Designing a minibinder for a PTS sugar transporter subunit IIA

A methionine on a loop just past the end of a helix marks this site on the PTS sugar transporter subunit IIA of Mycoplasmopsis pullorum. The binder is a helical protein of 65 residues. All structures here are computer models, and the effects on binding are predicted by evaluating those models, with nothing measured.

Target sequence: MVNLRKLVHADSIFLNVDVSDYQDALSFIAQKFYEKGYVEDSERFFKALMYREDVMSTALSGGIALPHGISSTVLKPTLGIFILNTGVDWNALDDQPVNVIFALALNKEDRDLQIDALQELALCSLDNNFLNDLLAAKSADDVLNIFDEIDEKVIF

Starting binder: SKNKKIARKLLKIIDKEEEAYKDDPEAQEEFKEARKFLNSVLDGDSDDDLRDLILIFVKLLIIFN

In silico complex, binder last:
Amino acid sequence: MVNLRKLVHADSIFLNVDVSDYQDALSFIAQKFYEKGYVEDSERFFKALMYREDVMSTALSGGIALPHGISSTVLKPTLGIFILNTGVDWNALDDQPVNVIFALALNKEDRDLQIDALQELALCSLDNNFLNDLLAAKSADDVLNIFDEIDEKVIF
Amino acid sequence: SKNKKIARKLLKIIDKEEEAYKDDPEAQEEFKEARKFLNSVLDGDSDDDLRDLILIFVKLLIIFN
């Protein structure tokens, strides 16, 4: 069982994000991960995210997308949380806009961690309280507390 | 229904991508099992199908990695 809280950092949480479409969102994610030292090459990580997204949209239901990339430019395993001011079209399973992005940056050696994290995040998406709490968050600490509570809750 | 709409979308994703995995028997078996469940959703569903639909979505994400 993966502990998502270990992947989330105060510096990997971004509230009140404005992006114009899903490609702009991926570019923003890559730039922020580069700025925070999670990846060493913004363009290469952006291309990894785009490559994965082009195979199959990572937007599931309930306003969530799970963009992810395995890349040698990833310096440490990171789950980024991006809360959007305005939802963007991302070809989601339920055709609804995406408001919350869970972005995973992982190295090749972290493939099992990626599988476990994607699975856990997707199951969390079925909990409307979890998503509503994220949308209502006012600080990085609010988001960290929400992830602390995941370990103590029954999720469906 | 919402679950049938999701099931149709997942089937389209499998249709689009399975040729690229024609020489991967493990992927082909996963597609076969997923199609079996997705078709059962189309024939008659319940509110409980959403969790399994999301798990299929994750399995496809992993296969296409």

That methionine is the target's Met56. Binder helix 1 runs past it and the target loop carrying Leu93, Asp94 and Asp95. Binder helix 3 lies along Met56 to Leu60 and the target helix spanning Ile115 to Leu126, then ends in a short tail. Each trial makes changes to the best binder so far, called the parent sequence, and is compared with it.

What happens in the first trial, with R51K and F57M in helix 3 and F64P in the tail?

Prediction: Affinity is much lower, and the starting binder remains the parent sequence. Binder Phe57 spreads across target Met56, Thr58, Ala59, Leu60 and Leu93, whereas methionine reaches only the leucines. Binder Lys51 loses target Leu126, and Pro64 trades target Met56 for Arg52. Thinner coverage of Met56 may matter, but the changes cannot be judged separately.

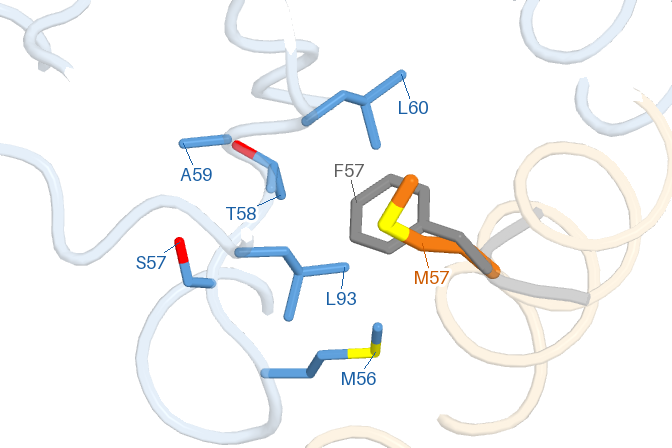
F57M is shown near target Met56, Leu60 and Leu93, with the old side chain gray, the new one orange and target residues blue. In every panel, a dashed line is a polar contact in that particular model; some don't hold up in repeat predictions, and the text doesn't count them.

How does the binder fare with E17R, F57I, I62T and F64R?

Prediction: This combination has lower affinity and is dropped. The binder shifts on the target, and its Ile57 keeps only target Leu60 and Leu93. Binder Arg64 gives up target Val55 and Met56 and sits near Arg111, where the like charges may repel. New contacts from binder Arg17 to target Val55, and from binder Thr62 to target Gln114, apparently do not compensate.

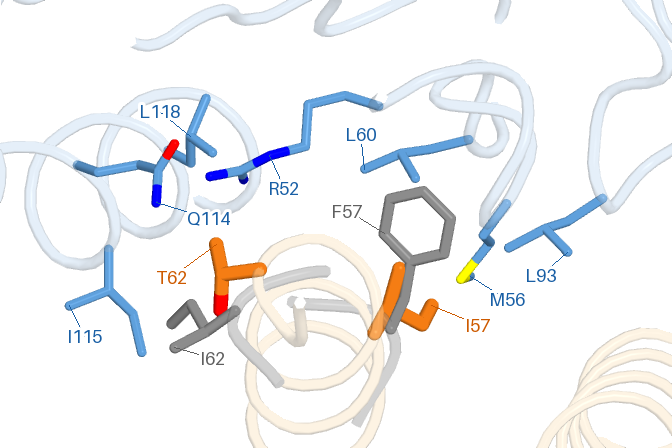
F57I and I62T are shown with target Met56, Leu60, Leu93, Gln114 and Ile115.

What follows from K5L and E17F in helix 1, together with L55M and L60F in helix 3?

Prediction: Affinity is higher, and all four changes enter the parent sequence. Binder Leu5 replaces a salt bridge to target Asp95 with packing against Asp94 and Asp95. Binder Phe17 rests on target Val55, which the glutamate only grazed, while binder Met55 and Phe60 keep their predecessors' partners, target Leu123 and Met56 respectively. Burying more nonpolar surface could explain the gain, though no one change can claim it.

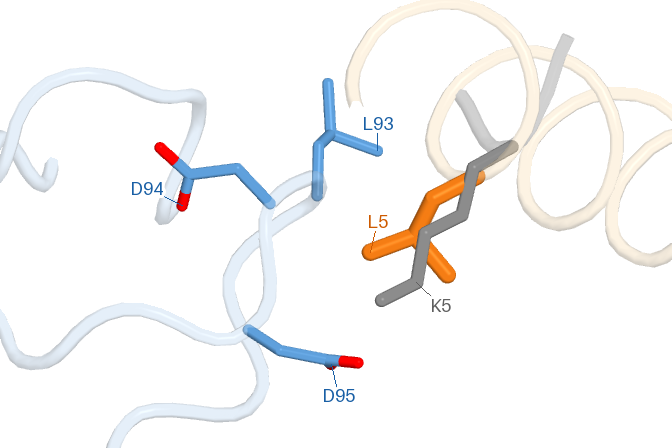
K5L is shown beside target Leu93, Asp94 and Asp95.

What is the effect of I6N, F57L and L61Q?

Prediction: Affinity falls far below that of the parent sequence, which is kept. The model cannot place this binder reliably, so its contacts are unknown. In the parent sequence, binder Ile6 touches target Leu93, and binder Phe57 and Leu61 cover target Met56 and Thr58. Making two of these positions polar and shrinking the other plausibly disrupts the hydrophobic center of the interface.

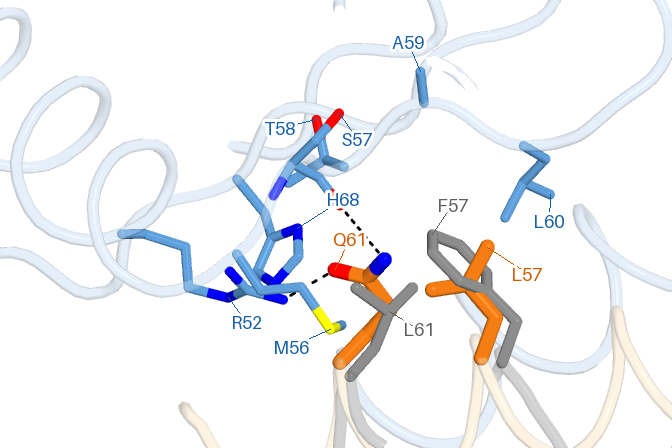
L61Q and F57L are shown with target Arg52, Met56, Thr58 and Leu60.

What does F64I do on its own in the tail?

Prediction: It gives higher affinity and is carried forward. Binder Phe64 lies against target Val55 and Met56. Isoleucine leaves Val55 but keeps Met56, and its backbone forms a hydrogen bond to target Arg52. The smaller, branched side chain may let the tail settle where that bond can form.

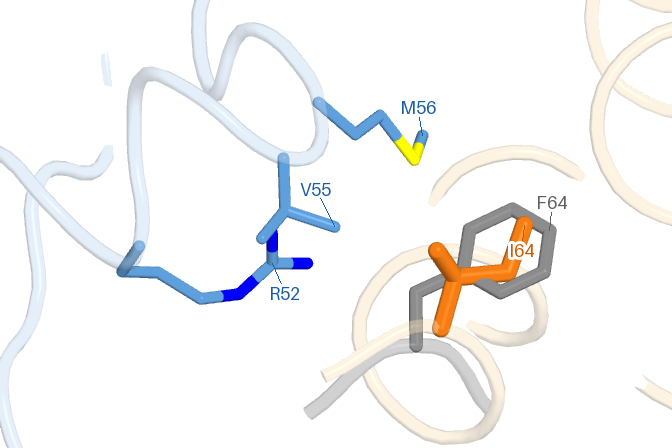
F64I is shown with target Arg52, Val55 and Met56.

And N65Q, at the binder's very end?

Prediction: Affinity is about the same, so the parent sequence stands. Asparagine and glutamine both merely brush target Tyr51 and Val55. Lengthening the amide side chain finds no firm partner here.

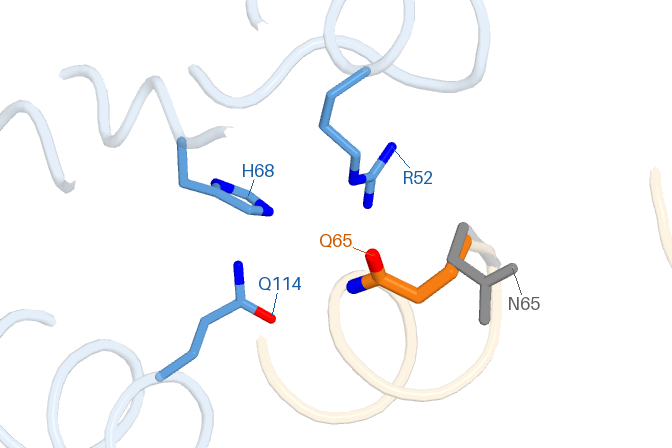
N65Q is shown with target Arg52, His68 and Gln114.

What about D24S, in the loop after helix 1?

Prediction: Affinity is essentially unchanged, and the binder keeps Asp24. Neither side chain makes lasting contact with the target, which probably explains why removing the charge matters so little.

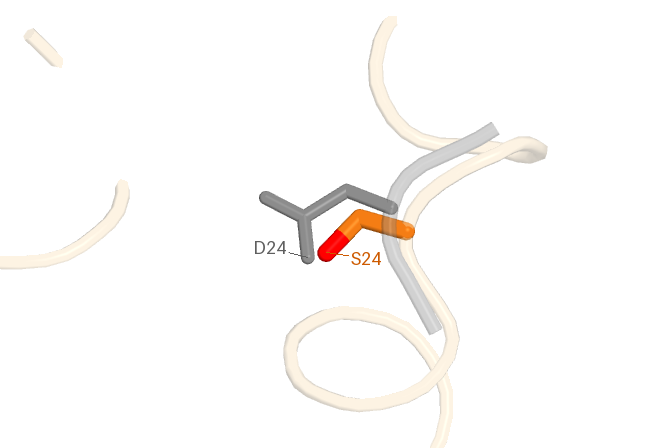
D24S is shown with no target residue near enough to draw.

What comes of combining K2L, F57K and N65Q?

Prediction: Affinity is higher, and this becomes the parent sequence. Binder Lys57 still lies against target Met56, Leu60 and Leu93, and adds hydrogen bonds to the backbone of target Ser57 and Ala59. Lysine suits such a spot because its carbon chain can meet nonpolar neighbors while its amino tip reaches carbonyl oxygens. Binder Leu2 also settles against target Asp94, so credit may be shared. Binder Gln65 remains peripheral and made no difference alone.

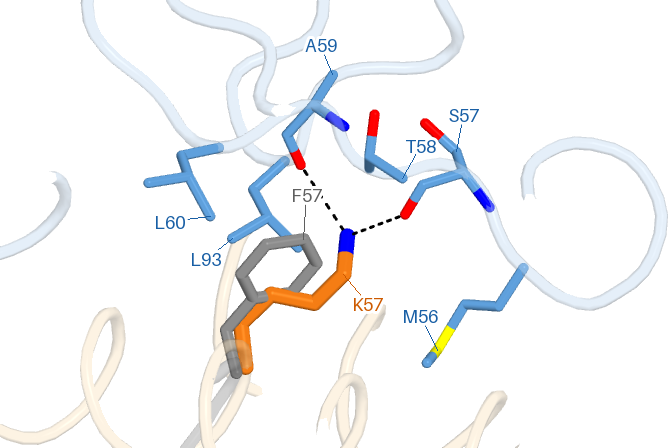
F57K is shown among target Met56, Ser57, Ala59, Leu60 and Leu93.

How do K9R and K16L in helix 1 work out alongside I64E?

Prediction: They give lower affinity and are not retained. Binder Arg9 preserves the lysine's salt bridge to target Asp95 and adds a hydrogen bond to the Leu93 backbone, while binder Leu16 finds no steady partner. Binder Glu64 gains a salt bridge to target Arg52 but loses its backbone bond there and its contact with Met56. Binder Ile62 also loses a backbone bond to target Arg111. The tail's altered fit may outweigh the new polar contacts.

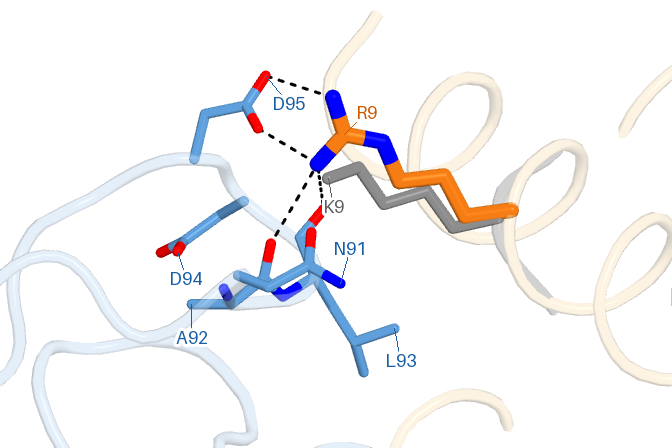
K9R is shown with target Ala92, Leu93 and Asp95.

Does L61M in helix 3 make a difference?

Prediction: Affinity is comparable, and the binder retains Leu61. Methionine covers target Met56 and Thr58 as leucine does, and the binder's backbone bond to target Arg52 survives. Either nonpolar side chain seems to fill this space adequately.

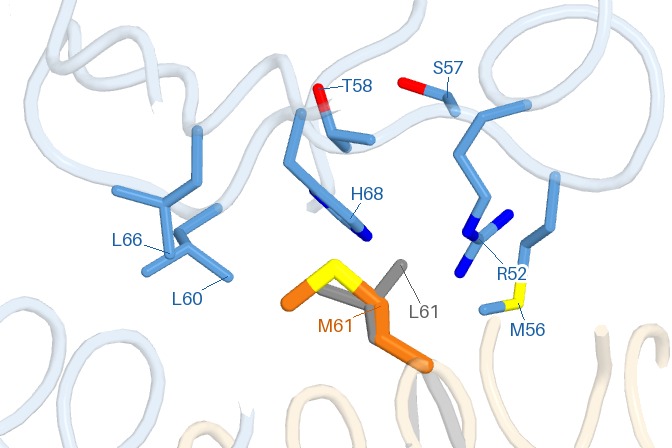
L61M is shown with target Arg52, Met56 and Thr58.

What results from L5R, I6L and I13F, all in helix 1?

Prediction: Affinity is lower, leaving the parent sequence in place. Binder Leu5 rests against target Asp94, but arginine hardly reaches Asp94 or Asp95 despite its complementary charge. Binder Leu6 still meets target Leu93 and binder Phe13 still meets target Met56, although binder Ile64 loses Met56. Either loss of packing could contribute.

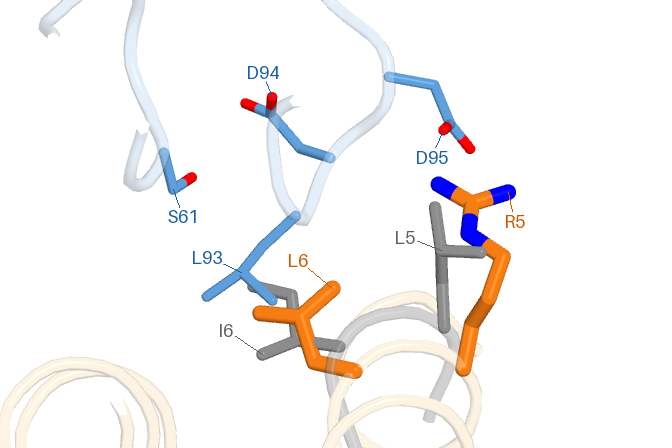
L5R and I6L are shown with target Leu93, Asp94 and Asp95.

Where do F60I, I62L and I64Q take the design?

Prediction: They lead to lower affinity and are set aside. Binder Ile60 keeps target Met56. Binder Leu62 keeps target Ile115 and Gln119 but loses the backbone bond to Arg111. Binder Gln64 moves to target Val55, giving up Met56 and the backbone bond to Arg52. The pattern resembles the trial containing I64E, again suggesting that the tail's seating matters, though neither trial isolates position 64.

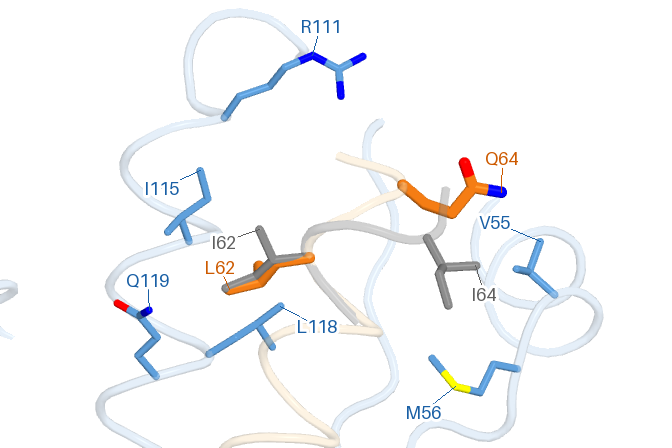
I62L and I64Q are shown with target Val55, Met56, Arg111, Ile115 and Gln119.

What if M55E puts a charge into helix 3?

Prediction: Affinity stays about level, and the change is not adopted. Binder Met55 lies against target Gln119 and Leu123, whereas glutamate only skims Leu123. That packing appears to contribute little.

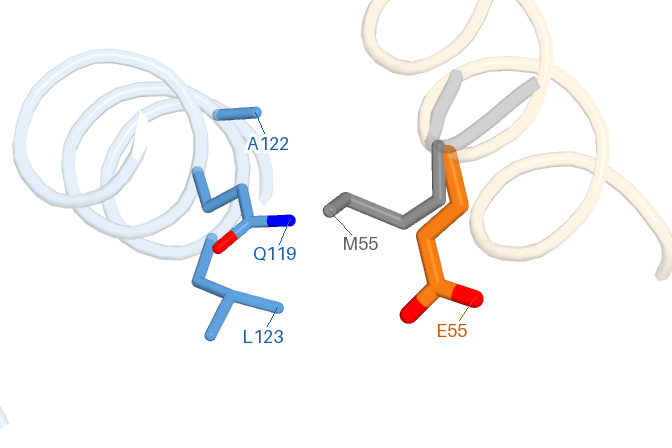
M55E is shown with target Gln119, Ala122 and Leu123.

How does helix 1 respond to K9W?

Prediction: Affinity is much lower, so binder Lys9 stays. The lysine lies along target Leu93, hydrogen bonds to the Ala92 backbone and forms a salt bridge with Asp95. Tryptophan holds none of these contacts, and binder Leu5 loses target Asp94 too. A rigid, uncharged ring seems unable to replace a flexible, positive side chain at this acidic loop.

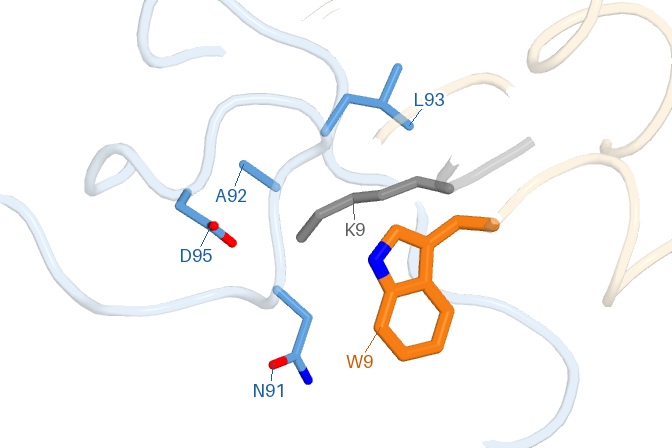
K9W is shown with target Ala92, Leu93 and Asp95.

What do I6V, L10Y and R51I do together?

Prediction: The variant has far lower affinity and is discarded. No dependable bound arrangement emerges, so any explanation rests on the parent sequence. There, binder Ile6 and Leu10 both touch target Leu93, and binder Arg51 lies against target Leu126. Shrinking one neighbor of Leu93 while enlarging the other might spoil the fit, but R51I could also be responsible.

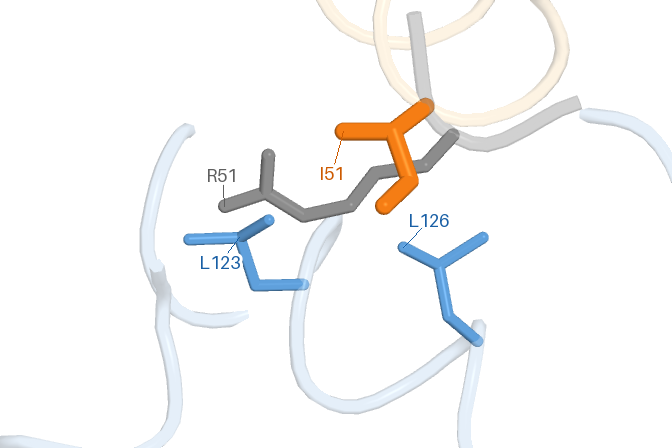
R51I is shown with target Leu123 and Leu126.

What happens with L10I alone?

Prediction: Affinity is much the same, and the parent sequence is unaltered. Binder Ile10 has only a glancing contact with target Leu93, while binder Val58 picks up target Leu60. Looser packing at position 10 seems tolerable with a side chain of the same size.

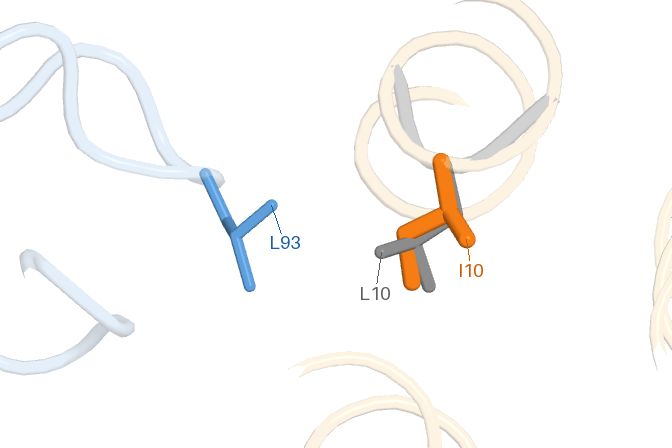
L10I is shown beside target Leu93.

What does M55S do in helix 3?

Prediction: Affinity again shows no clear change, and binder Met55 remains. Serine loses target Gln119 and Leu123 and makes no steady contact. Together with M55E, this suggests that a position can touch the target without carrying the interface.

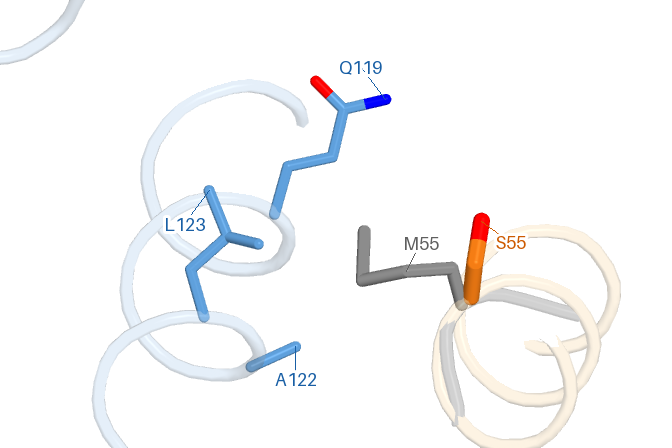
M55S is shown with target Gln119, Ala122 and Leu123.

What is the outcome of K57I?

Prediction: Affinity is far lower, and the binder keeps Lys57. Isoleucine retains target Leu60 and Leu93 but loses Met56 and the hydrogen bonds to the Ser57 and Ala59 backbone. Binder Val58 also loses target Leu118, and binder Met55 and Ile62 lose target Gln119. This single change shows that lysine is predicted to suit the position much better than isoleucine, probably through its reach and polar tip.

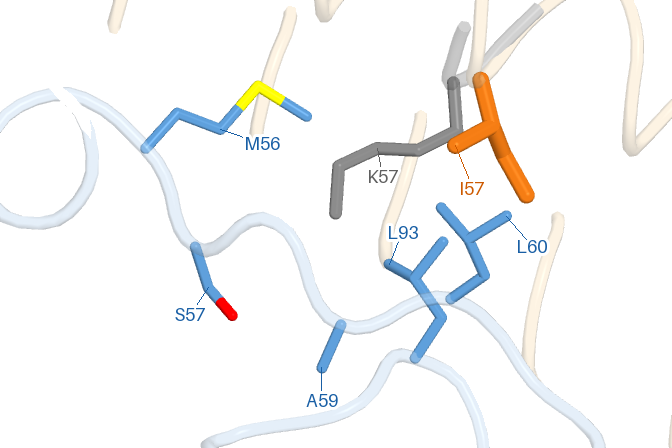
K57I is shown with target Met56, Ser57, Ala59, Leu60 and Leu93.

The best design overall carries K2L, K5L, E17F, L55M, F57K, L60F, F64I and N65Q. Its predicted affinity is much higher than the starting binder's, and its interface is modelled with confidence.

Final binder: SLNKLIARKLLKIIDKFEEAYKDDPEAQEEFKEARKFLNSVLDGDSDDDLRDLIMIKVKFLIIIQ

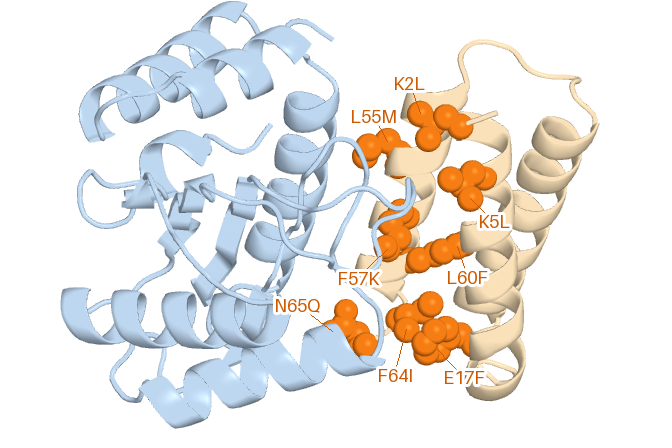
The final complex is shown with the target pale blue, the binder pale orange and the side chains that differ from the start as orange spheres.

The predictions favor a binder that surrounds target Met56 and Leu93 with nonpolar contacts and reaches nearby loop backbone with long, positive side chains. At binder position 57 they favor lysine, which bonds to target Ser57 and Ala59. At binder position 9 they favor lysine facing target Ala92 and Asp95, with arginine tested only alongside other changes. At binder position 64 they prefer isoleucine to phenylalanine, with the side chain on target Met56 and the backbone bonded to Arg52.

The favored design also has nonpolar side chains at binder positions 6 and 10 for target Leu93, at 13, 60 and 61 for Met56, at 17 for Val55, and at 58 and 62 for the helix bearing Ile115 and Leu118. Binder positions 24, 55 and 65 tolerate the changes tried. The predictions argue most clearly against isoleucine at binder position 57 and tryptophan at 9. More tentatively, since the evidence comes from combined changes, they discourage polar side chains at 6, 61 and 64.